# Side-chain changes in a nanobody modelled against a cyclic di-GMP-binding protein

The target is a cyclic di-GMP-binding protein from Gammaproteobacteria.

Target sequence: MTLRGFKPSGVIEFGVRSDEVVTQSTLNLQYTPSPSLIPVQSHLKVFLNDQLMGVQTIEKDQLGKPNQLKMAIDPRYITDFNRIRLEFVGHYQNVCENPANSTLWLEVGKGSSLSLTVQKLPLE

Starting nanobody (VHH), numbered sequentially along the chain: DVQLQESGGGSVQAGGSLTLSCTASGLSFNRYFFGWYRQAPGKERELIATISASGIANYKDSVQGRFIITRDNTGDNTKSTVTLQMNRLKPEDTAVYYCNTVSAYETGFTWGQGTRVTVSS

Here is the predicted structure of the unmutated complex.
């Protein structure tokens, strides 16, 4: 998916069985930031069920090429039905930015995944 | 105003350890993610470790397994400290280390002077 200034958010939904509890969760993101972004000021926020789980700054050496991020997600906030929201905060100049600018983007790659470690509850 | 002050830097031989501290005042500490950044001479500032309000840590690959970020959430959170334990230090860890929110530019927080770490071979 491509995140832009005028549409900076993407949502991924997932479910967990009611007889399982998540003990560990890791978000694996593949992403390509636009080469026009200002490093460090531009960043990606990750929310789980409206709780901020992490922030990744965009680094200069990441611009214009695929990068990977592993981010621990707090499993205490995982329920039966869950939404991960990715929010792109992008900057391409210091003043008077246009959110529709075609250089203001970050691509989330198909190689992105969510890894969950679960335990079955002893009684249903 | 919000104040963040780093301490604990110094000179150490390769393989040694240092503990950095960041004290925060004027913040609702439980609402912000904090991170340790570093800036080597002639390099851009980079984020190396983060800790969420609930205590979940994330690390840049270059420090994973060697650095440990923690935060003190005791009491009513009127006094809060973020700590970076740095182990098995390498010469490439030589930098000025800064503590701030993970989105310091968006929040309008200013950078402090940092704390200098020098690792000799």
């Amino acid at each position: 998916m491509t995140l832009r200034g005028f549409k900076p958010s993407g949502v991924i939904e997932f479910g967990v069985r009611s007889d399982e509890v998540v003990t560990q969760s890791t978000l694996n993101l593949q992403y390509t930031p636009s080469p026009s972004l200002i490093p460090v000021q531009s960043h990606l926020k990750v929310f789980l069920n409206d709780q901020l789980m992490g922030v990744q700054t965009i680094e200069k050496d990441q611009l214009g090429k695929p990068n990977q991020l592993k981010m621990a997600i707090d499993p205490r906030y995982i329920t039966d039905f869950n939404r991960i929201r990715l929010e792109f905060v992008g900057h391409y100049q210091n003043v008077c930015e246009n959110p529709a600018n075609s250089t203001l983007w970050l691509e989330v790659g198909k190689g992105s995944s969510l890894s969950l470690t679960v335990q079955k509850l002893p009684l249903e | 105003d919000v104040q963040l002050q780093e301490s604990g830097g110094g000179s150490v031989q390769a393989g040694g350890s240092l503990t950095l501290s960041c004290t925060a005042s004027g913040l609702s500490f439980n609402r912000y993610f904090f991170g340790w950044y570093r800036q080597a001479p002639g390099k851009e500032r980079e984020l190396i470790a983060t800790i969420s309000a609930s205590g979940i840590a994330n690390y840049k690959d270059s420090v994973q397994g060697r650095f440990i970020i923690t935060r003190d959430n005791t009491g009513d959170n009127t006094k809060s400290t973020v700590t970076l334990q740095m182990n098995r230090l390498k010469p490439e860890d030589t930098a000025v280390y800064y503590c701030n929110t993970v989105s310091a530019y968006e929040t309008g927080f200013t950078w402090g002077q940092g704390t200098r770490v020098t690792v000799s071979s």

All structures and binding outcomes here are computational estimates, and none has been measured.

## The CDR3 contact at position 109

Round 1 makes the change F109M in the binder's CDR3. The starting design cannot be placed reliably on the target, so F109 has no assignable contacts. The variant outperforms the start in silico by a wide margin and becomes the current lead. M109 rests against target H43, which suggests that a flexible, unbranched side chain fits beside this strand residue more easily than a rigid ring.

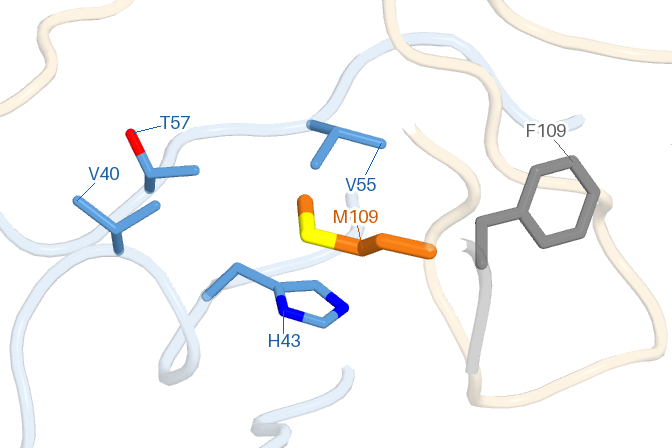
F109M near target V40, H43, V55 and T57, with the old binder laid onto the new pose, the old side chain in gray, the new one in orange and target residues in blue. Here and below, any dashes link polar atoms that lie close in one sampled model; a bond that most other predictions lack is treated as absent in the text.

## CDR1 and CDR2 along the target's strands

Round 2 tests F33Y in CDR1, where the phenylalanine lies across target L52, M53, G54 and V55. The variant ranks far lower than the current lead and is dropped. Y33 hydrogen-bonds to the V55 backbone but leaves M53, and binder N58 loses its packing against target M71 and A72. Making room for the hydroxyl probably shifts the binder at a cost the new bond cannot repay.

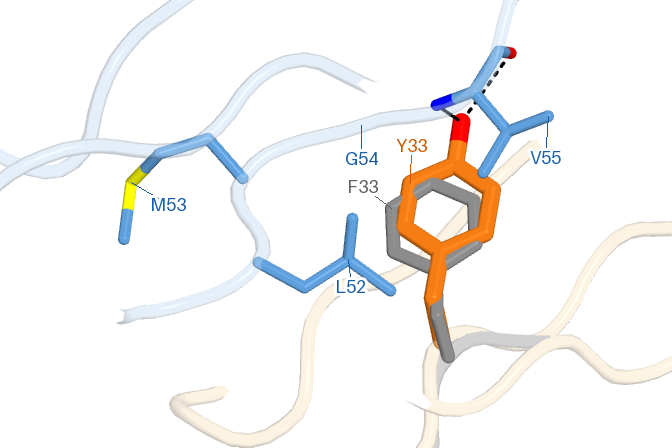
F33Y beside target L52, M53, G54 and V55.

Round 3 introduces A57W in CDR2, replacing an alanine that only grazes target A72. The change is computed to be unfavorable and is not kept. W57 finds no lasting partner, while its neighbor N58 loses contact with target M71 and its hydrogen bond to the A72 backbone. The bulky indole may disturb how this stretch of the binder sits.

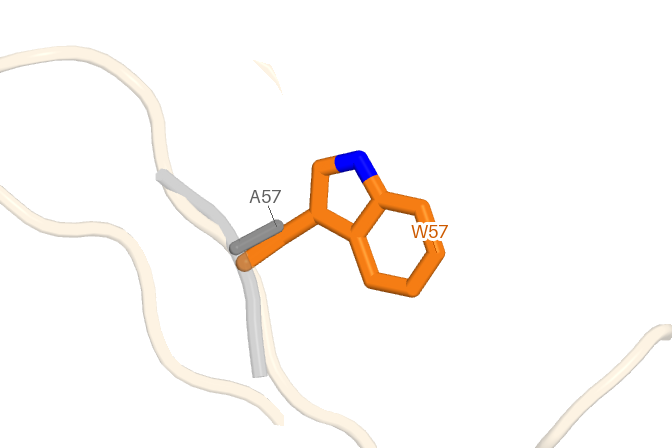
A57W, with no target residue close enough to be drawn.

## Around target K45 and Q51

In round 4, E106S alters a CDR3 residue whose backbone hydrogen-bonds to target K45. The variant ranks about level with the current lead, which stays in place. Serine makes the same backbone bond, so the glutamate's negative charge appears to add little.

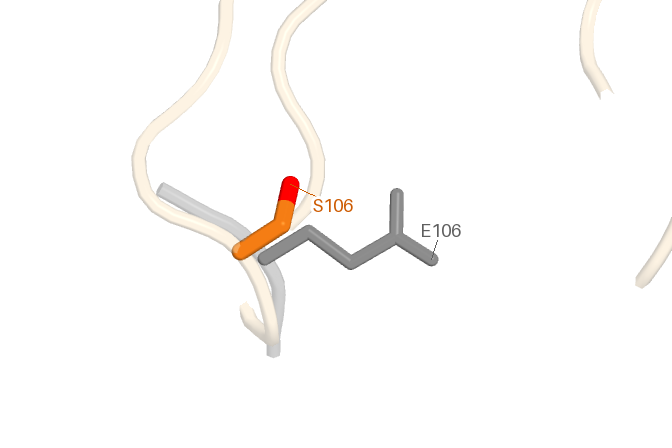
E106S, with no target residue within drawing distance.

Round 5 makes R31T in CDR1, where the arginine brushes target Q51. The change is predicted to be harmless but brings no gain, and R31 stays. T31 has no persistent target contact, which implies that the touch on Q51 is dispensable.

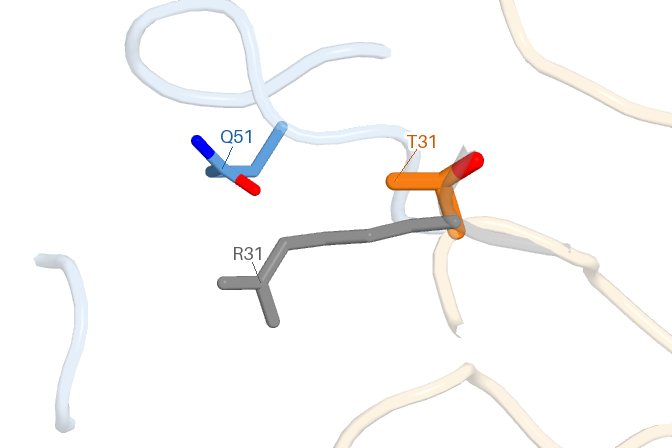
R31T near target Q51.

Round 6 tests E106P, again at the residue whose backbone bonds to target K45. This variant underperforms heavily in silico and is discarded. P106 loses the bond and holds no other steady contact. Proline lacks an amide hydrogen and restricts backbone shape, and either property could explain why it is costly where serine is tolerated.

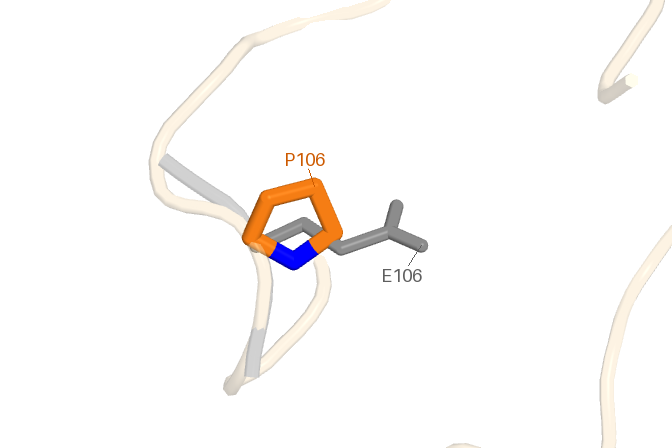
E106P, with no target residue near enough to show.

## CDR2 at target M71 and A72

Round 7 changes CDR2 with N58S. The asparagine sits against target M71 and A72 and hydrogen-bonds to the A72 backbone. The change is predicted to be very harmful, so N58 is retained. The variant has no dependable placement on the target, leaving its contacts unknown. A likely reason is that serine is too short to reproduce the asparagine's bond and packing.

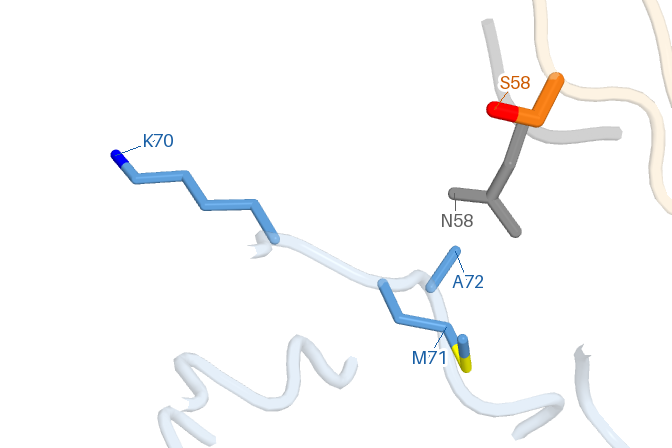
N58S beside target K70, M71 and A72.

## CDR3 at target K45, F47 and V89

Round 8 places S103P in CDR3, at another residue whose backbone bonds to target K45. The change is computed to be neutral and is not carried forward. P103 keeps the bond, presumably through its carbonyl oxygen, which proline still offers. Binder A104 gains contact with target L52, binder Y105 bonds to the backbone of target D50, and binder E46 no longer sits near the like-charged target E59. These apparent gains do not show in the ranking.

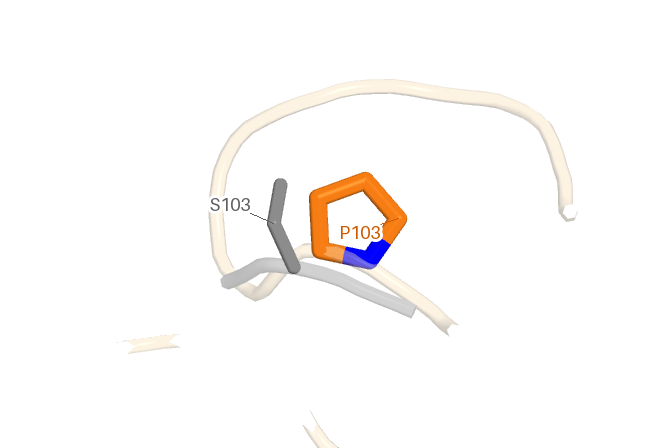
S103P, with no target residue close enough to appear.

Round 9 tests T107G, removing a CDR3 side chain that lightly touches target H43, K45 and V89. The variant ranks lower, and the current lead stands. Glycine keeps the same faint contacts and binder A104 gains target L52, so the contacts do not explain the result. Extra flexibility in the loop is one possibility.

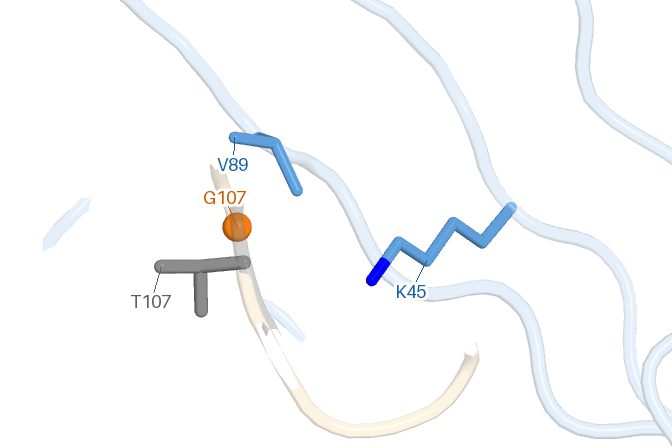
T107G near target K45 and V89.

In round 10, A104P replaces a CDR3 alanine that leans on target F47. The variant ranks about the same as the current lead and is not adopted. P104 lies against target L52 instead, apparently trading one small hydrophobic contact for another of similar worth.

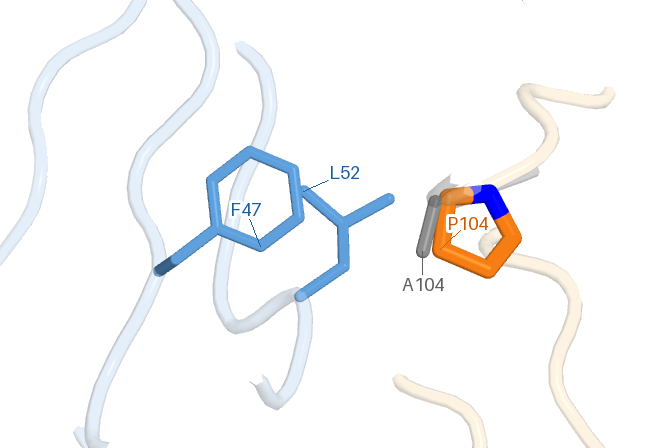
A104P with target F47 and L52.

Round 11 makes A104F at the same contact with target F47. The change is computed to be strongly unfavorable, and alanine remains. The binder no longer settles into a reliable pose. Since alanine and proline are both accepted, the space by target F47 and L52 probably holds a compact side chain but not a phenyl ring.

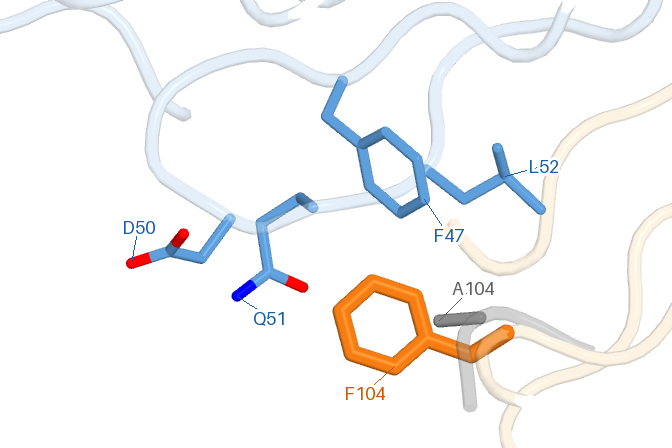
A104F with target F47, D50, Q51 and L52.

## CDR1 and CDR2 at target L52–V55 and A72–R76

Round 12 introduces I56F in CDR2, where the isoleucine contacts target A72 and D74. The variant ranks higher and becomes the current lead, carrying I56F+F109M. F56 keeps those partners and also reaches target I73 and P75, while binder S54 gains a hydrogen bond to target R76. Aromatic rings often pack well against proline, and the broader side chain plausibly seats CDR2 more fully where the target's loop enters a helix.

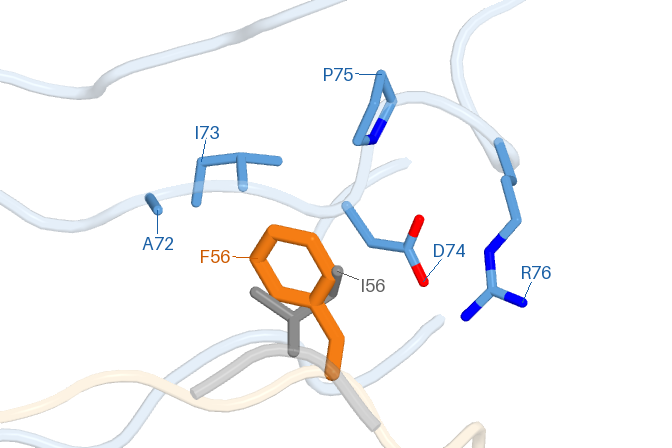
I56F beside target A72, I73, D74, P75 and R76.

Round 13 tests F33V, at the CDR1 ring that spans target L52, M53, G54 and V55. The change is predicted to be helpful and joins the current lead. V33 touches only L52 and V55, and binder A104 now reaches L52 as well. Taken with F33Y, this suggests a tight site where a smaller nonpolar residue keeps the useful contacts and lets CDR3 settle closer.

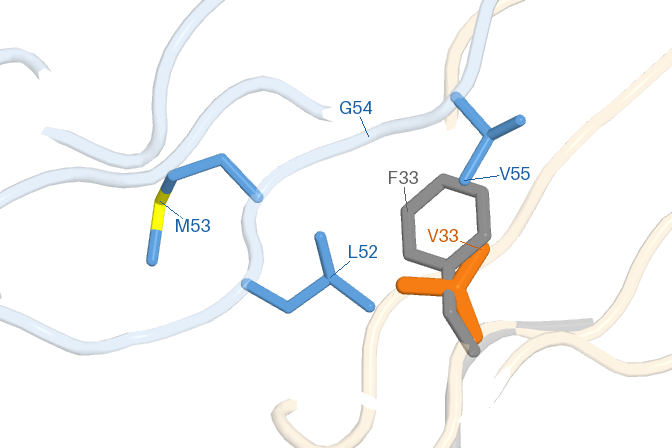
F33V beside target L52, M53, G54 and V55.

Round 14 makes S52Y in CDR2, where the binder's serine only skims target L52 and M53. The variant ranks far below the current lead and is set aside. Y52 hydrogen-bonds to the backbones of target M53 and A72 and presses against M53, G54 and D74, but binder V33 loses target V55. The large ring may act as a wedge, making contacts of its own while spoiling the surrounding fit.

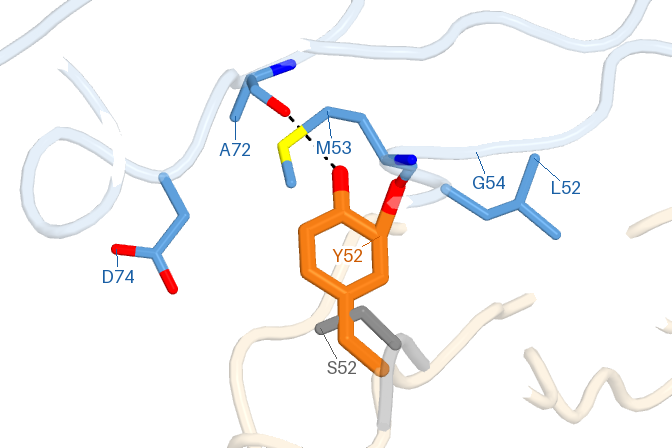
S52Y among target L52, M53, G54, A72 and D74.

Round 15 tests F56R, replacing the CDR2 ring that covers target A72, I73, D74 and P75. The variant underperforms sharply in silico, and F56 is kept. No trustworthy pose emerges for it. Isoleucine and phenylalanine both support a pose, so this site seems to need nonpolar packing. A positive charge may also be unwelcome near target R76, despite the acidic D74 close by.

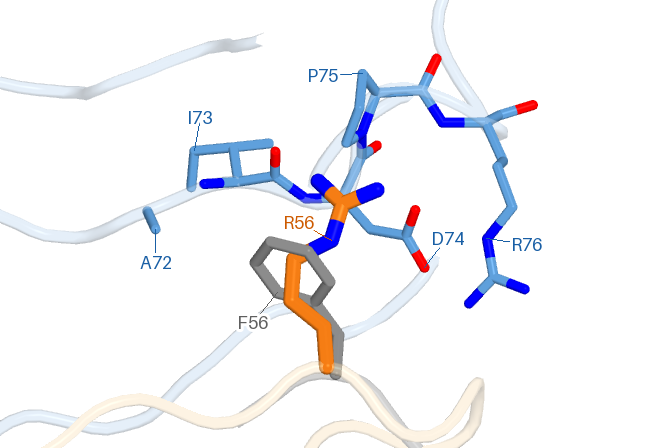
F56R near target A72, I73, D74, P75 and R76, with the variant laid onto the earlier design's pose.

## The whole interface

The best design overall is F33V+I56F+F109M, which ranks far higher than the start and has a confidently predicted interface.

Final sequence: DVQLQESGGGSVQAGGSLTLSCTASGLSFNRYVFGWYRQAPGKERELIATISASGFANYKDSVQGRFIITRDNTGDNTKSTVTLQMNRLKPEDTAVYYCNTVSAYETGMTWGQGTRVTVSS

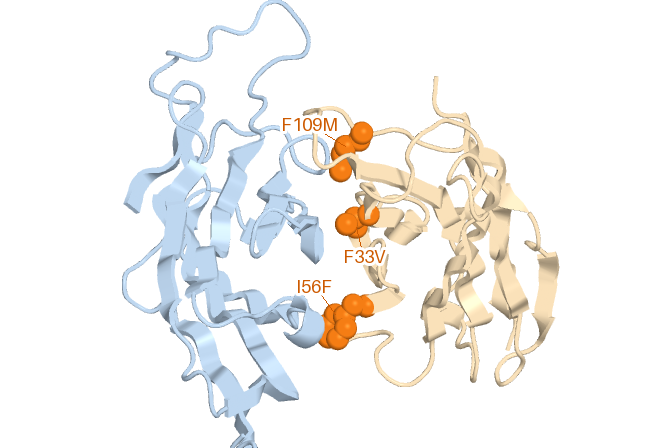
The whole final complex, with the target in pale blue, the binder in pale orange and the side chains that differ from the start as orange spheres.

The predictions favor a binder that combines well-sized nonpolar side chains with hydrogen bonds involving the backbone. In CDR1, they prefer a small hydrophobic residue, V33, against target L52 and V55. In CDR2, they prefer an aromatic F56 over target A72 to P75 and an asparagine at 58 that reaches the A72 backbone. Binder S54 adds hydrogen bonds to target D74 and R76 and touches Y77, although no alternative is tested there.

In CDR3, the predictions favor methionine at 109 against target H43, a compact residue at 104 by F47 and L52, and threonine over glycine at 107 beside V89. Binder positions 103 and 106 accept the tested replacements that preserve their backbone bonds to target K45.

Other modelled contacts are of untested importance. Binder V102 lies on target K45 and V55, and framework residues Y37, E44 and W111 meet target T57, K60 and V40, respectively. The binder's own K60 forms a salt bridge with target E59, which also lies near the like-charged binder E46.

The predictions disfavor tyrosine at binder positions 33 and 52, large rings at 57 and 104, arginine at 56, serine at 58, proline at 106 and glycine at 107. Added bulk is favored at 56, where it extends an existing contact, and disfavored where it comes at the expense of contacts made by other binder residues.